An antibody Fv against a helical face of a bacterial toxin

The surface this antibody covers is a short helix of a bacterial toxin, together with the loops at either end and a few nearby residues. Glutamate and arginine side chains line it, interspersed with isoleucines and serines.

The toxin sequence is: MRNKRIEFNTEKNDWLKKERGISFEEVIRAIESEAGLLDDVQHSLHKHQHVFVINMRGYAYNVPYVEDEEKIFLKTAYPSRKAKKIYKLK

The starting antibody is: VH: EVQLVQSGAEVKKPGSSVKVSCKASGYTFTRSIMNWVRQAPGQGLEWMGEILLKSGITFYAQKFQGRVTITADKSTSTAYMELSSLRSEDTAVYYCARINTADPNPWHLDYWGQGTTVTVSS VL: DIQMTQSPSSLSASVGDRVTITCRISENAYDRLAWYQQKPGKAPKLLIYAADNLEDGVPSRFSGSGSGTDFTLTISSLQPEDFATYYCQHMRYSTLTFGQGTKLEIK

Co-folded model of the target and the binder:
């Protein structure tokens, strides 16, 4: 990957842990993995944003992010039924 | 053949630092996560931290936060663990162990180094 | 704080015995549980991953079971080379945690 540091909002991470049972630490581990990172696409609505598509625990997640010269900032992570079908996850 | 070969035994004085190396061979170094685990004499296994070798991101066990630094040199396929402010209770065997990132959610340690004995004595 | 407790802490058994070792985790681990074998003076060796998957090259007398909070390692017919210490391991939010170990000794 880009050798940039990955950052996120710690309060958002706590919310993800509580409300969705996932974490940005797990997202980062999936991005690190060959089979975990399914795609990296430009955001369809916000052209300056990108979306990681990841396999996490056998399900597909969209992870919107922004990037500058020094870092990648993860905004959130949510499950995607559409992506699960597109990338043929069981 | 996957091999993890660690640097030799060390004897250190309290208050000093130690840096242990772990040279990997037989696989693509950056397709792994390198972990450090220690074992005090007669005790169980204690996880210290890891480095995600593709990105360079590190995670540390809370107990060692501030004293441990894990780094890697991709050009030599070598990971390092440095532990500072050594005390007698840091006397242990220190292992490197890898997680293979071919798995989408990799978390188990499939290959281990031979261990490096670090003795802290005054 | 995740607590992992192995039972028993130690046991004695004879060659040919069936041995079970348990690992209890204070939170739901799903199937994210691995088992390791360690012989004196040697590095640990992976036996079982994802609760019940046998690592390549590990004898079929080893098996794992369980999910959630309670996990079991079974050796169906103990061999002389199986006398060792066994550890369970879990990972949560990129923190790896080991059980305290179970020492298996010859009777």
């Amino acid at each position: 990957m880009r050798n940039k540091r990955i950052e996120f909002n710690t309060e958002k991470n706590d919310w993800l842990k509580k409300e969705r049972g996932i974490s940005f630490e797990e997202v980062i581990r999936a991005i690190e993995s060959e089979a975990g990172l399914l795609d990296d696409v430009q955001h369809s609505l916000h052209k300056h944003q990108h979306v990681f598509v990841i396999n996490m625990r056998g399900y597909a997640y969209n992870v919107p992010y922004v990037e500058d010269e020094e870092k990648i900032f993860l905004k959130t992570a949510y499950p995607s039924r559409k992506a699960k079908k597109i990338y043929k996850l069981k | 053949e996957v091999q993890l070969v660690q640097s030799g035994a060390e004897v250190k004085k309290p208050g000093s630092s130690v840096k242990v190396s772990c040279k990997a061979s037989g696989y693509t170094f950056t397709r792994s996560i390198m972990n450090w685990v220690r074992q005090a004499p007669g005790q169980g296994l204690e996880w210290m931290g890891e480095i995600l070798l593709k990105s360079g991101i590190t995670f540390y066990a809370q107990k060692f936060q501030g004293r441990v630094t894990i780094t890697a040199d991709k050009s030599t396929s070598t990971a390092y663990m440095e532990l500072s402010s050594l005390r007698s209770e840091d006397t242990a065997v220190y292992y490197c162990a890898r997680i293979n990132t071919a798995d989408p959610n990799p978390w188990h340690l499939d290959y281990w180094g031979q261990g490096t004995t670090v003795t802290v004595s005054s | 704080d995740i607590q992992m407790t192995q039972s028993p802490s130690s046991l004695s058994a004879s060659v040919g015995d069936r041995v079970t070792i348990t690992c209890r985790i204070s939170e739901n681990a799903y199937d994210r549980l691995a088992w390791y074998q360690q012989k004196p003076g040697k590095a640990p060796k992976l036996l079982i991953y994802a609760a019940d998957n046998l690592e390549d090259g590990v004898p079929s007398r080893f098996s794992g079971s369980g999910s959630g909070t309670d996990f079991t390692l079974t050796i169906s017919s103990l061999q002389p080379e199986d006398f060792a210490t066994y550890y369970c391991q879990h990972m949560r939010y990129s923190t790896l945690t080991f059980g305290q170990g179970t020492k298996l000794e010859i009777k």

Heavy- and light-chain residues carry the prefixes H: and L:, and toxin residues have none. Numbering runs sequentially along each chain. All structures and effects described here are computed predictions, untested by experiment. Each variant is made from, and compared with, the best design so far, called the parent sequence.

The predicted binding call for H:L53E is a large loss. This CDR-H2 leucine hydrogen-bonds to E32 through its backbone, and the variant cannot be placed reliably on the toxin. Glutamate has the same backbone, so the likely trouble is its negative charge beside the acidic E32.

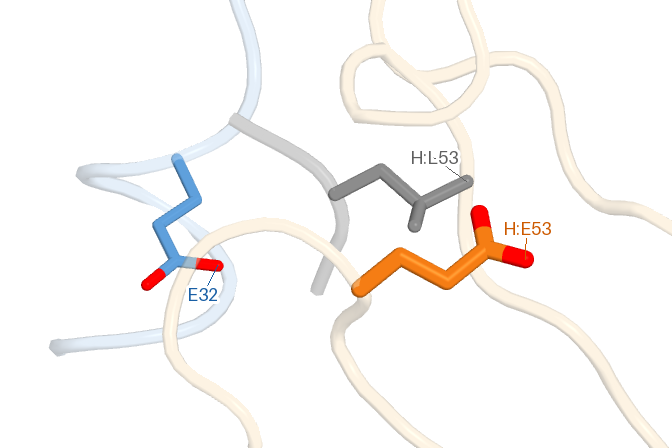
H:L53E beside E32, with the old side chain in gray, the new one in orange and toxin residues in blue. These views use one predicted model apiece and draw its polar contacts as dashes; the discussion ignores those that don't recur across predictions.

It would seem that H:E50Q, H:S55H, H:D103V and L:S94Y together leave predicted affinity far lower. In the parent, H:E50 forms a salt bridge with R29, H:S55 hydrogen-bonds to E32, the H:D103 backbone bonds to S33, and L:S94 grazes E25 and R29. No dependable complex emerges. Neutralizing the partner of R29 is a plausible cause, but no single mutation can be blamed.

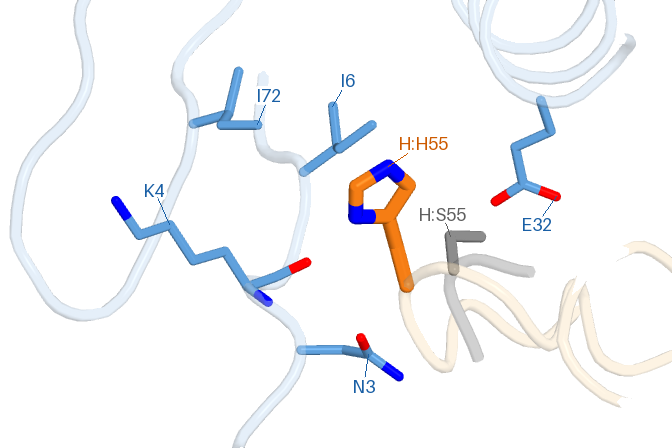
H:S55H with N3, K4, I6, E32 and I72.

H:R31L is predicted to bind far more loosely than the parent. The CDR-H1 arginine lies against E34 and forms a salt bridge with it. Leucine cannot supply that charge, which probably explains why the variant finds no well-defined position.

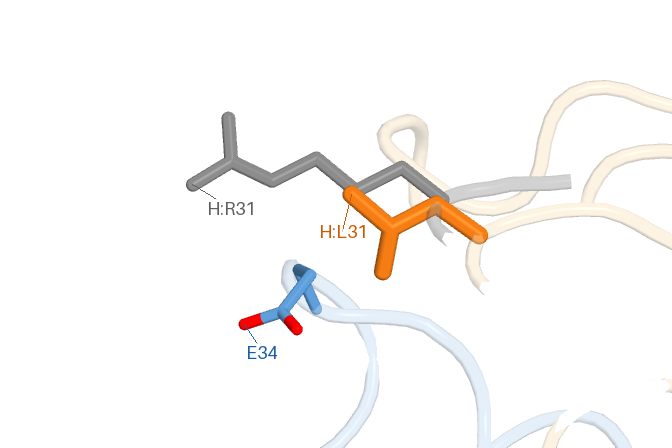
H:R31L beside E34.

The model estimates that L:R32M boosts binding. The CDR-L1 arginine pairs with E26 but also presses its positive charge close to R57. Methionine gives up the salt bridge and keeps the packing against R57, suggesting that relief from repulsion is worth more. Nearby, L:R92 gains a hydrogen bond to the G21 backbone, though it also approaches R57, and the L:Y93 backbone gains one to E26. This variant becomes the parent sequence.

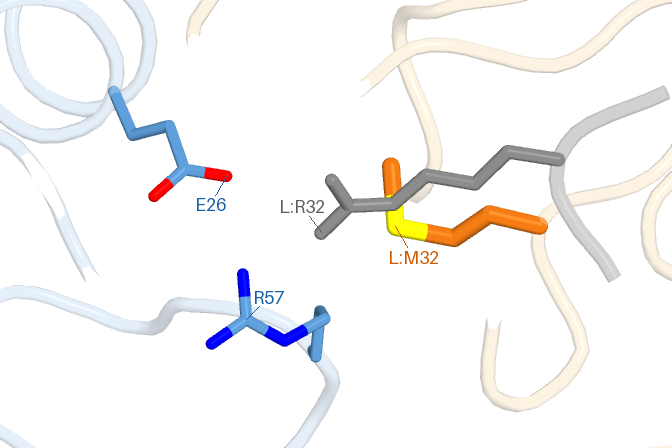
L:R32M with E26 and R57.

Here H:I33V, H:L53Y, H:A102T and H:P104L are examined together, and predicted binding falls sharply. In the parent, H:I33 rests against R29, the H:L53 backbone bonds to E32, and H:A102 and H:P104 brush E34 and A35. Three of the replacements add bulk and may crowd the interface, but the variant yields no trustworthy structure to confirm this.

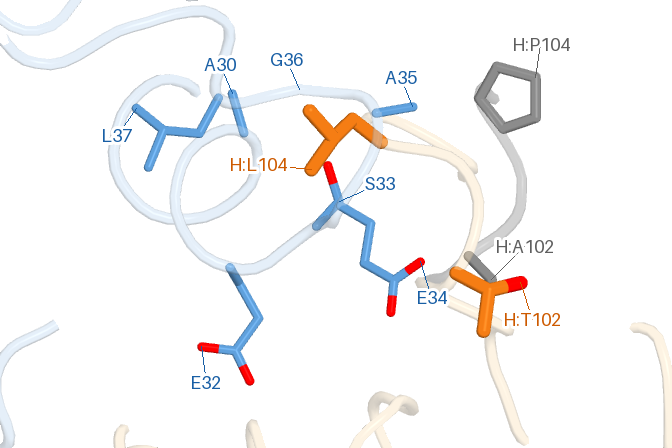
H:P104L and H:A102T laid onto the parent's pose, near E32, S33, E34 and A35.

For H:L52V, the computed call is a large loss. The leucine packs against E32, and with valine the binding mode becomes uncertain. The shorter, β-branched side chain presumably fails to fill the same space, so being hydrophobic does not appear to be enough.

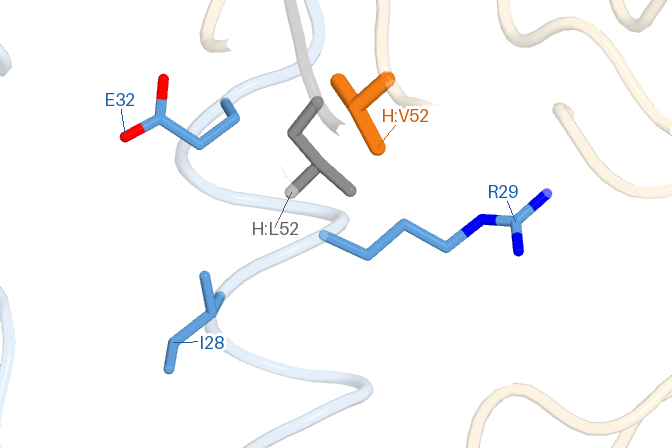
H:L52V with I28, R29 and E32.

L:Y93R appears to leave modelled affinity much lower. This CDR-L3 tyrosine spreads across K17, G21, I22, S23 and E26, while its backbone bonds to E26. The variant has no convincing placement. Arginine lacks the aromatic ring and would bring positive charge near K17, and either could matter.

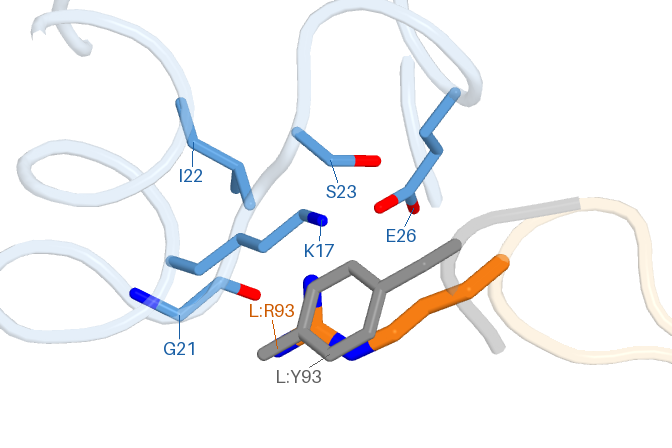
L:Y93R with K17, G21, I22, S23 and E26.

L:S94A is expected to bind more tightly than the parent. Serine hydrogen-bonds to the E25 backbone, whereas alanine simply nestles against E25. A hydroxyl must shed water to enter an interface, and this bond may not repay the cost. The mutation joins L:R32M in the parent sequence.

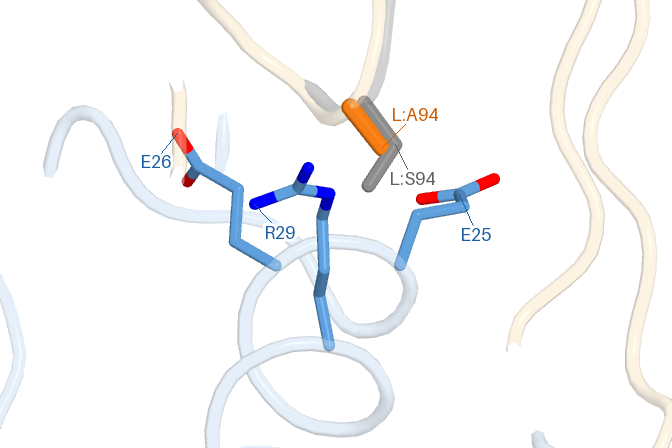
L:S94A with E25, E26 and R29.

By the model's estimate, H:P106L diminishes binding. Proline and leucine at this CDR-H3 position both make a backbone hydrogen bond to R29 and lie against S33. Elsewhere H:I33 loses touch with E32, but the local contacts do not explain the decline.

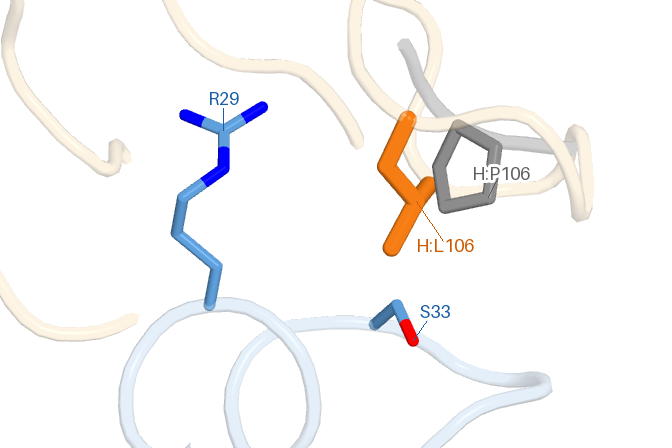
H:P106L with R29 and S33.

The next variant combines H:K54S, H:T101L, H:A102V and L:Y30P, and its predicted binding is greatly reduced. In the parent, H:K54 packs against and bonds to E32, H:T101 touches S33 and pairs backbones with E34, H:A102 skims E34, and L:Y30 leans on R57. With several loops altered and no reliable complex, the effects cannot be separated.

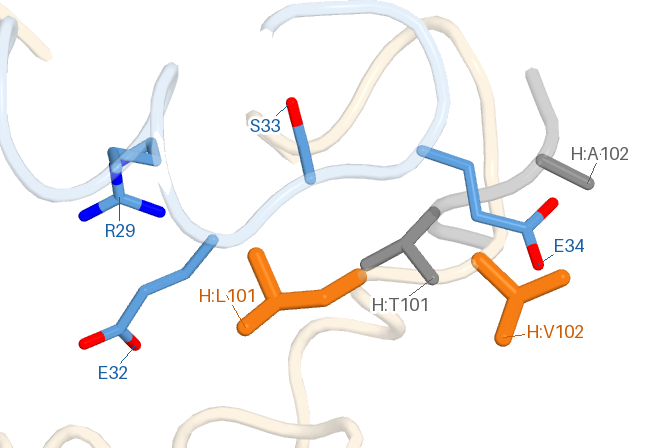
H:T101L and H:A102V with R29, E32, S33 and E34.

The predicted call for H:P106S is a loss. Proline's backbone bond to R29 and its packing against S33 both disappear, and serine makes no lasting contact. A small polar residue seems unable to hold this part of the loop against the toxin.

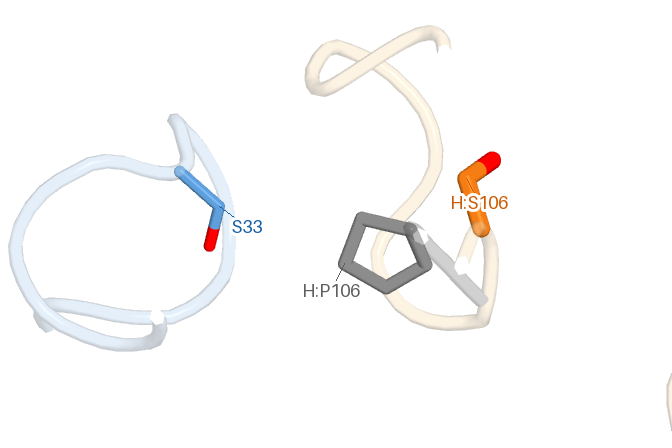
H:P106S beside S33.

It would seem that H:I57V leaves computed affinity about where it was. Isoleucine touches both I6 and I28, while valine reaches only I28, so the I6 contact appears to add little. The parent keeps isoleucine.

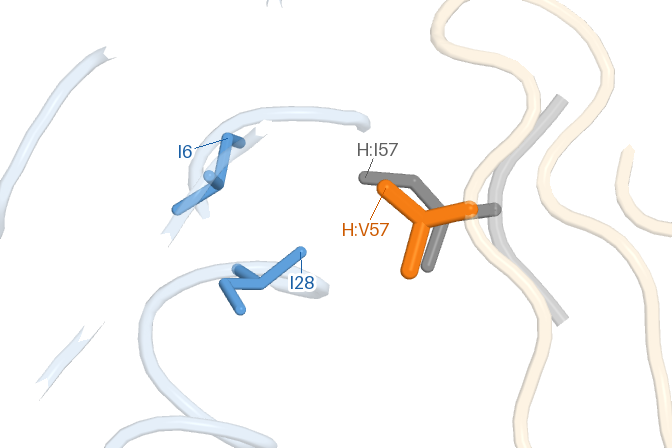
H:I57V with I6 and I28.

A variant carrying H:R31S, H:K54R, H:I57V and H:N105L is predicted to be far looser than the parent. H:S31 loses the salt bridge to E34. H:R54 forms one instead and bonds to the E32 backbone, but comes close to the like-charged R2. H:V57 only grazes I28, position H:105 has no persistent contact before or after, and the H:L53 bond to E32 is lost. Removing H:R31 is a reasonable suspect, given H:R31L, but it is not isolated here.

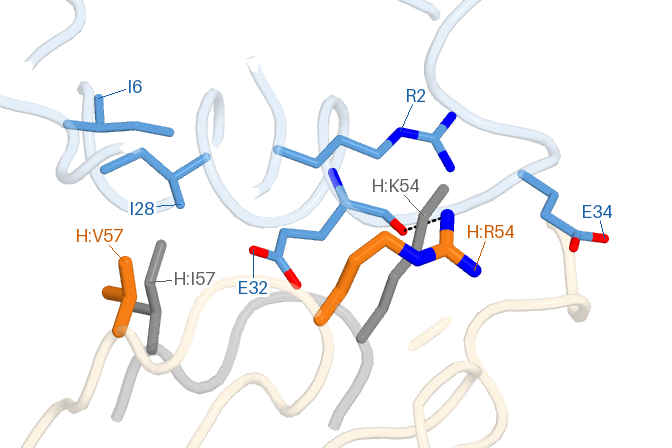
H:K54R and H:I57V with R2, I6, I28, E32 and E34.

The model estimates that H:D103G, H:P106L, L:R92L and L:T95V together boost binding. H:G103 lightly touches S33 and A35, where aspartate had no stable contact. H:L106 keeps the backbone bond and S33 packing and now also lies against R29. L:L92 surrenders the arginine's bonds to G21 and E26 but removes another positive charge near R57. Position L:95 has no lasting contact either way, and the backbone bond between H:T101 and E34 is lost.

Since H:P106L alone is unfavorable, its companions presumably offset or accommodate it. Glycine may let the loop adjust, and L:R92L echoes L:R32M, but neither is tested separately. All four mutations enter the parent sequence.

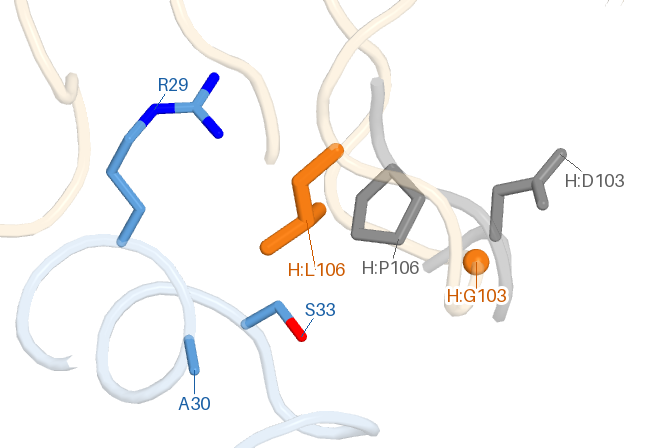
H:P106L and H:D103G with R29, A30 and S33.

Here H:L53I is examined, and predicted binding is essentially unaffected. Isoleucine preserves the backbone bond to E32 and, unlike glutamate, adds no charge. The parent keeps leucine.

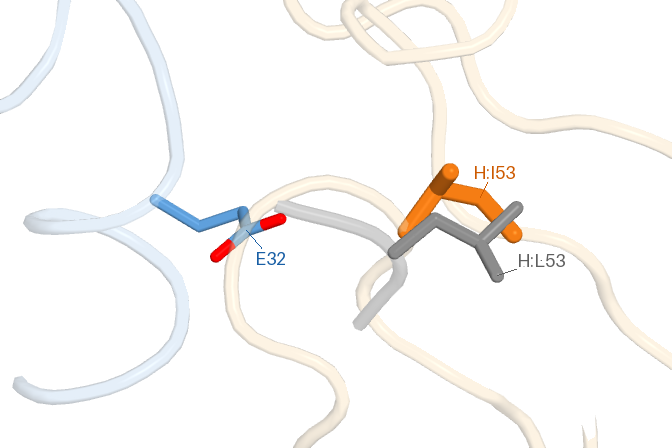
H:L53I beside E32.

The computed call for H:K54R on its own is no appreciable change. Arginine retains lysine's packing and backbone bond with E32 and adds hydrogen bonds to the backbones of I31 and E32. These bring no evident benefit, and lysine stays.

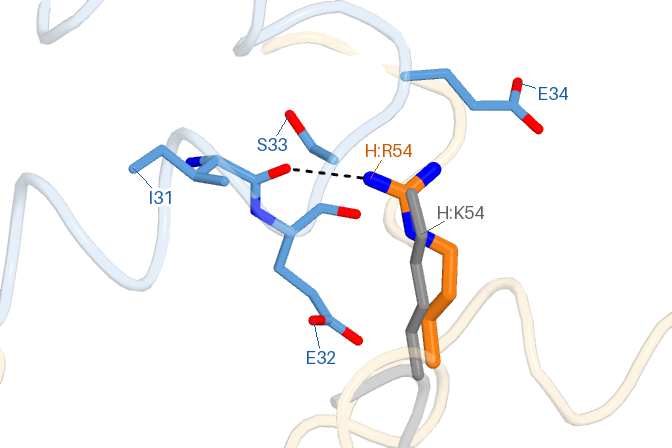
H:K54R with I31, E32, S33 and E34.

L:Y93G appears to leave predicted affinity far lower. Tyrosine's broad packing and its backbone bond to E26 give way to glancing contacts with K17, S23, E25 and E26. H:I57 also loses I6 and I28, and H:F59 loses R29. New contacts, including a salt bridge from L:D31 to K90, do not compensate. With both glycine and arginine unfavorable, the tyrosine ring looks like an anchor.

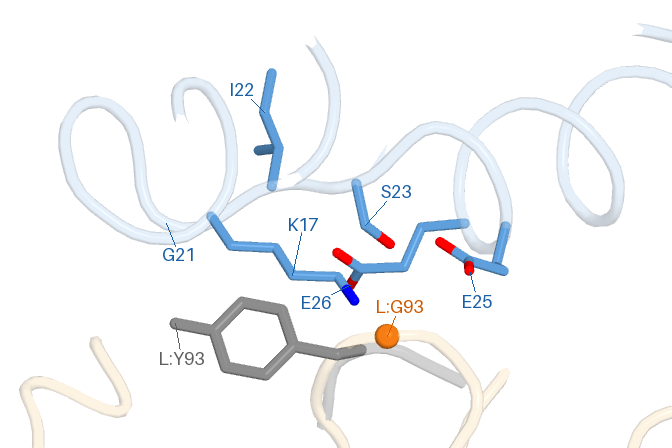
L:Y93G with K17, G21, I22, S23, E25 and E26.

The best design carries H:D103G, H:P106L, L:R32M, L:R92L, L:S94A and L:T95V. It has a confidently modelled interface and is predicted to bind far better than the starting antibody.

Its sequence is: VH: EVQLVQSGAEVKKPGSSVKVSCKASGYTFTRSIMNWVRQAPGQGLEWMGEILLKSGITFYAQKFQGRVTITADKSTSTAYMELSSLRSEDTAVYYCARINTAGPNLWHLDYWGQGTTVTVSS VL: DIQMTQSPSSLSASVGDRVTITCRISENAYDMLAWYQQKPGKAPKLLIYAADNLEDGVPSRFSGSGSGTDFTLTISSLQPEDFATYYCQHMLYAVLTFGQGTKLEIK

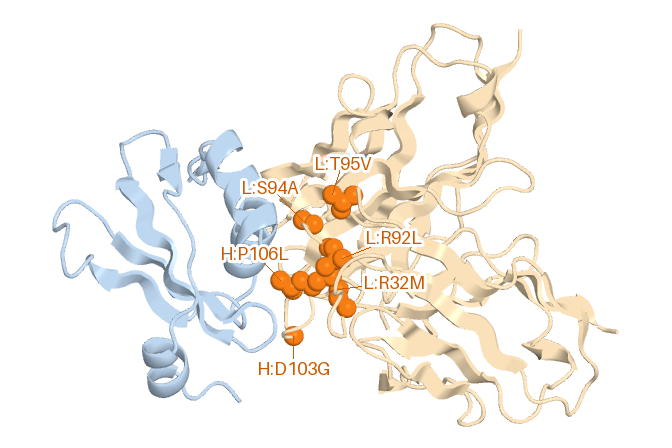
The final complex, with the toxin in pale blue, the antibody in pale orange and side chains that differ from the start as orange spheres.

On this toxin, the predictions favor a binder that grips the helix at R29 and E32 and is secured at both ends. R29 is met by the acidic H:E50 and surrounded by H:L52, H:F59, H:L106 and L:M91, although the leucine at H:106 is favored only with its accompanying mutations. E32 takes hydrogen bonds from H:53 through H:55. The preferred side chains there are leucine at H:52, leucine or isoleucine at H:53, and lysine or arginine at H:54. Isoleucine or valine at H:57 serves for I28.

At one end, the predictions favor arginine at H:31 to pair with E34. At the other, they favor tyrosine at L:93 across K17 and G21 through S23, and a small nonpolar residue at L:94 against E25. Beside R57 they prefer uncharged side chains such as L:M32, even at the price of a salt bridge to E26. They discourage placing like charges next to E32 or R57, shortening H:L52, putting serine at H:106, and giving up H:R31 or L:Y93.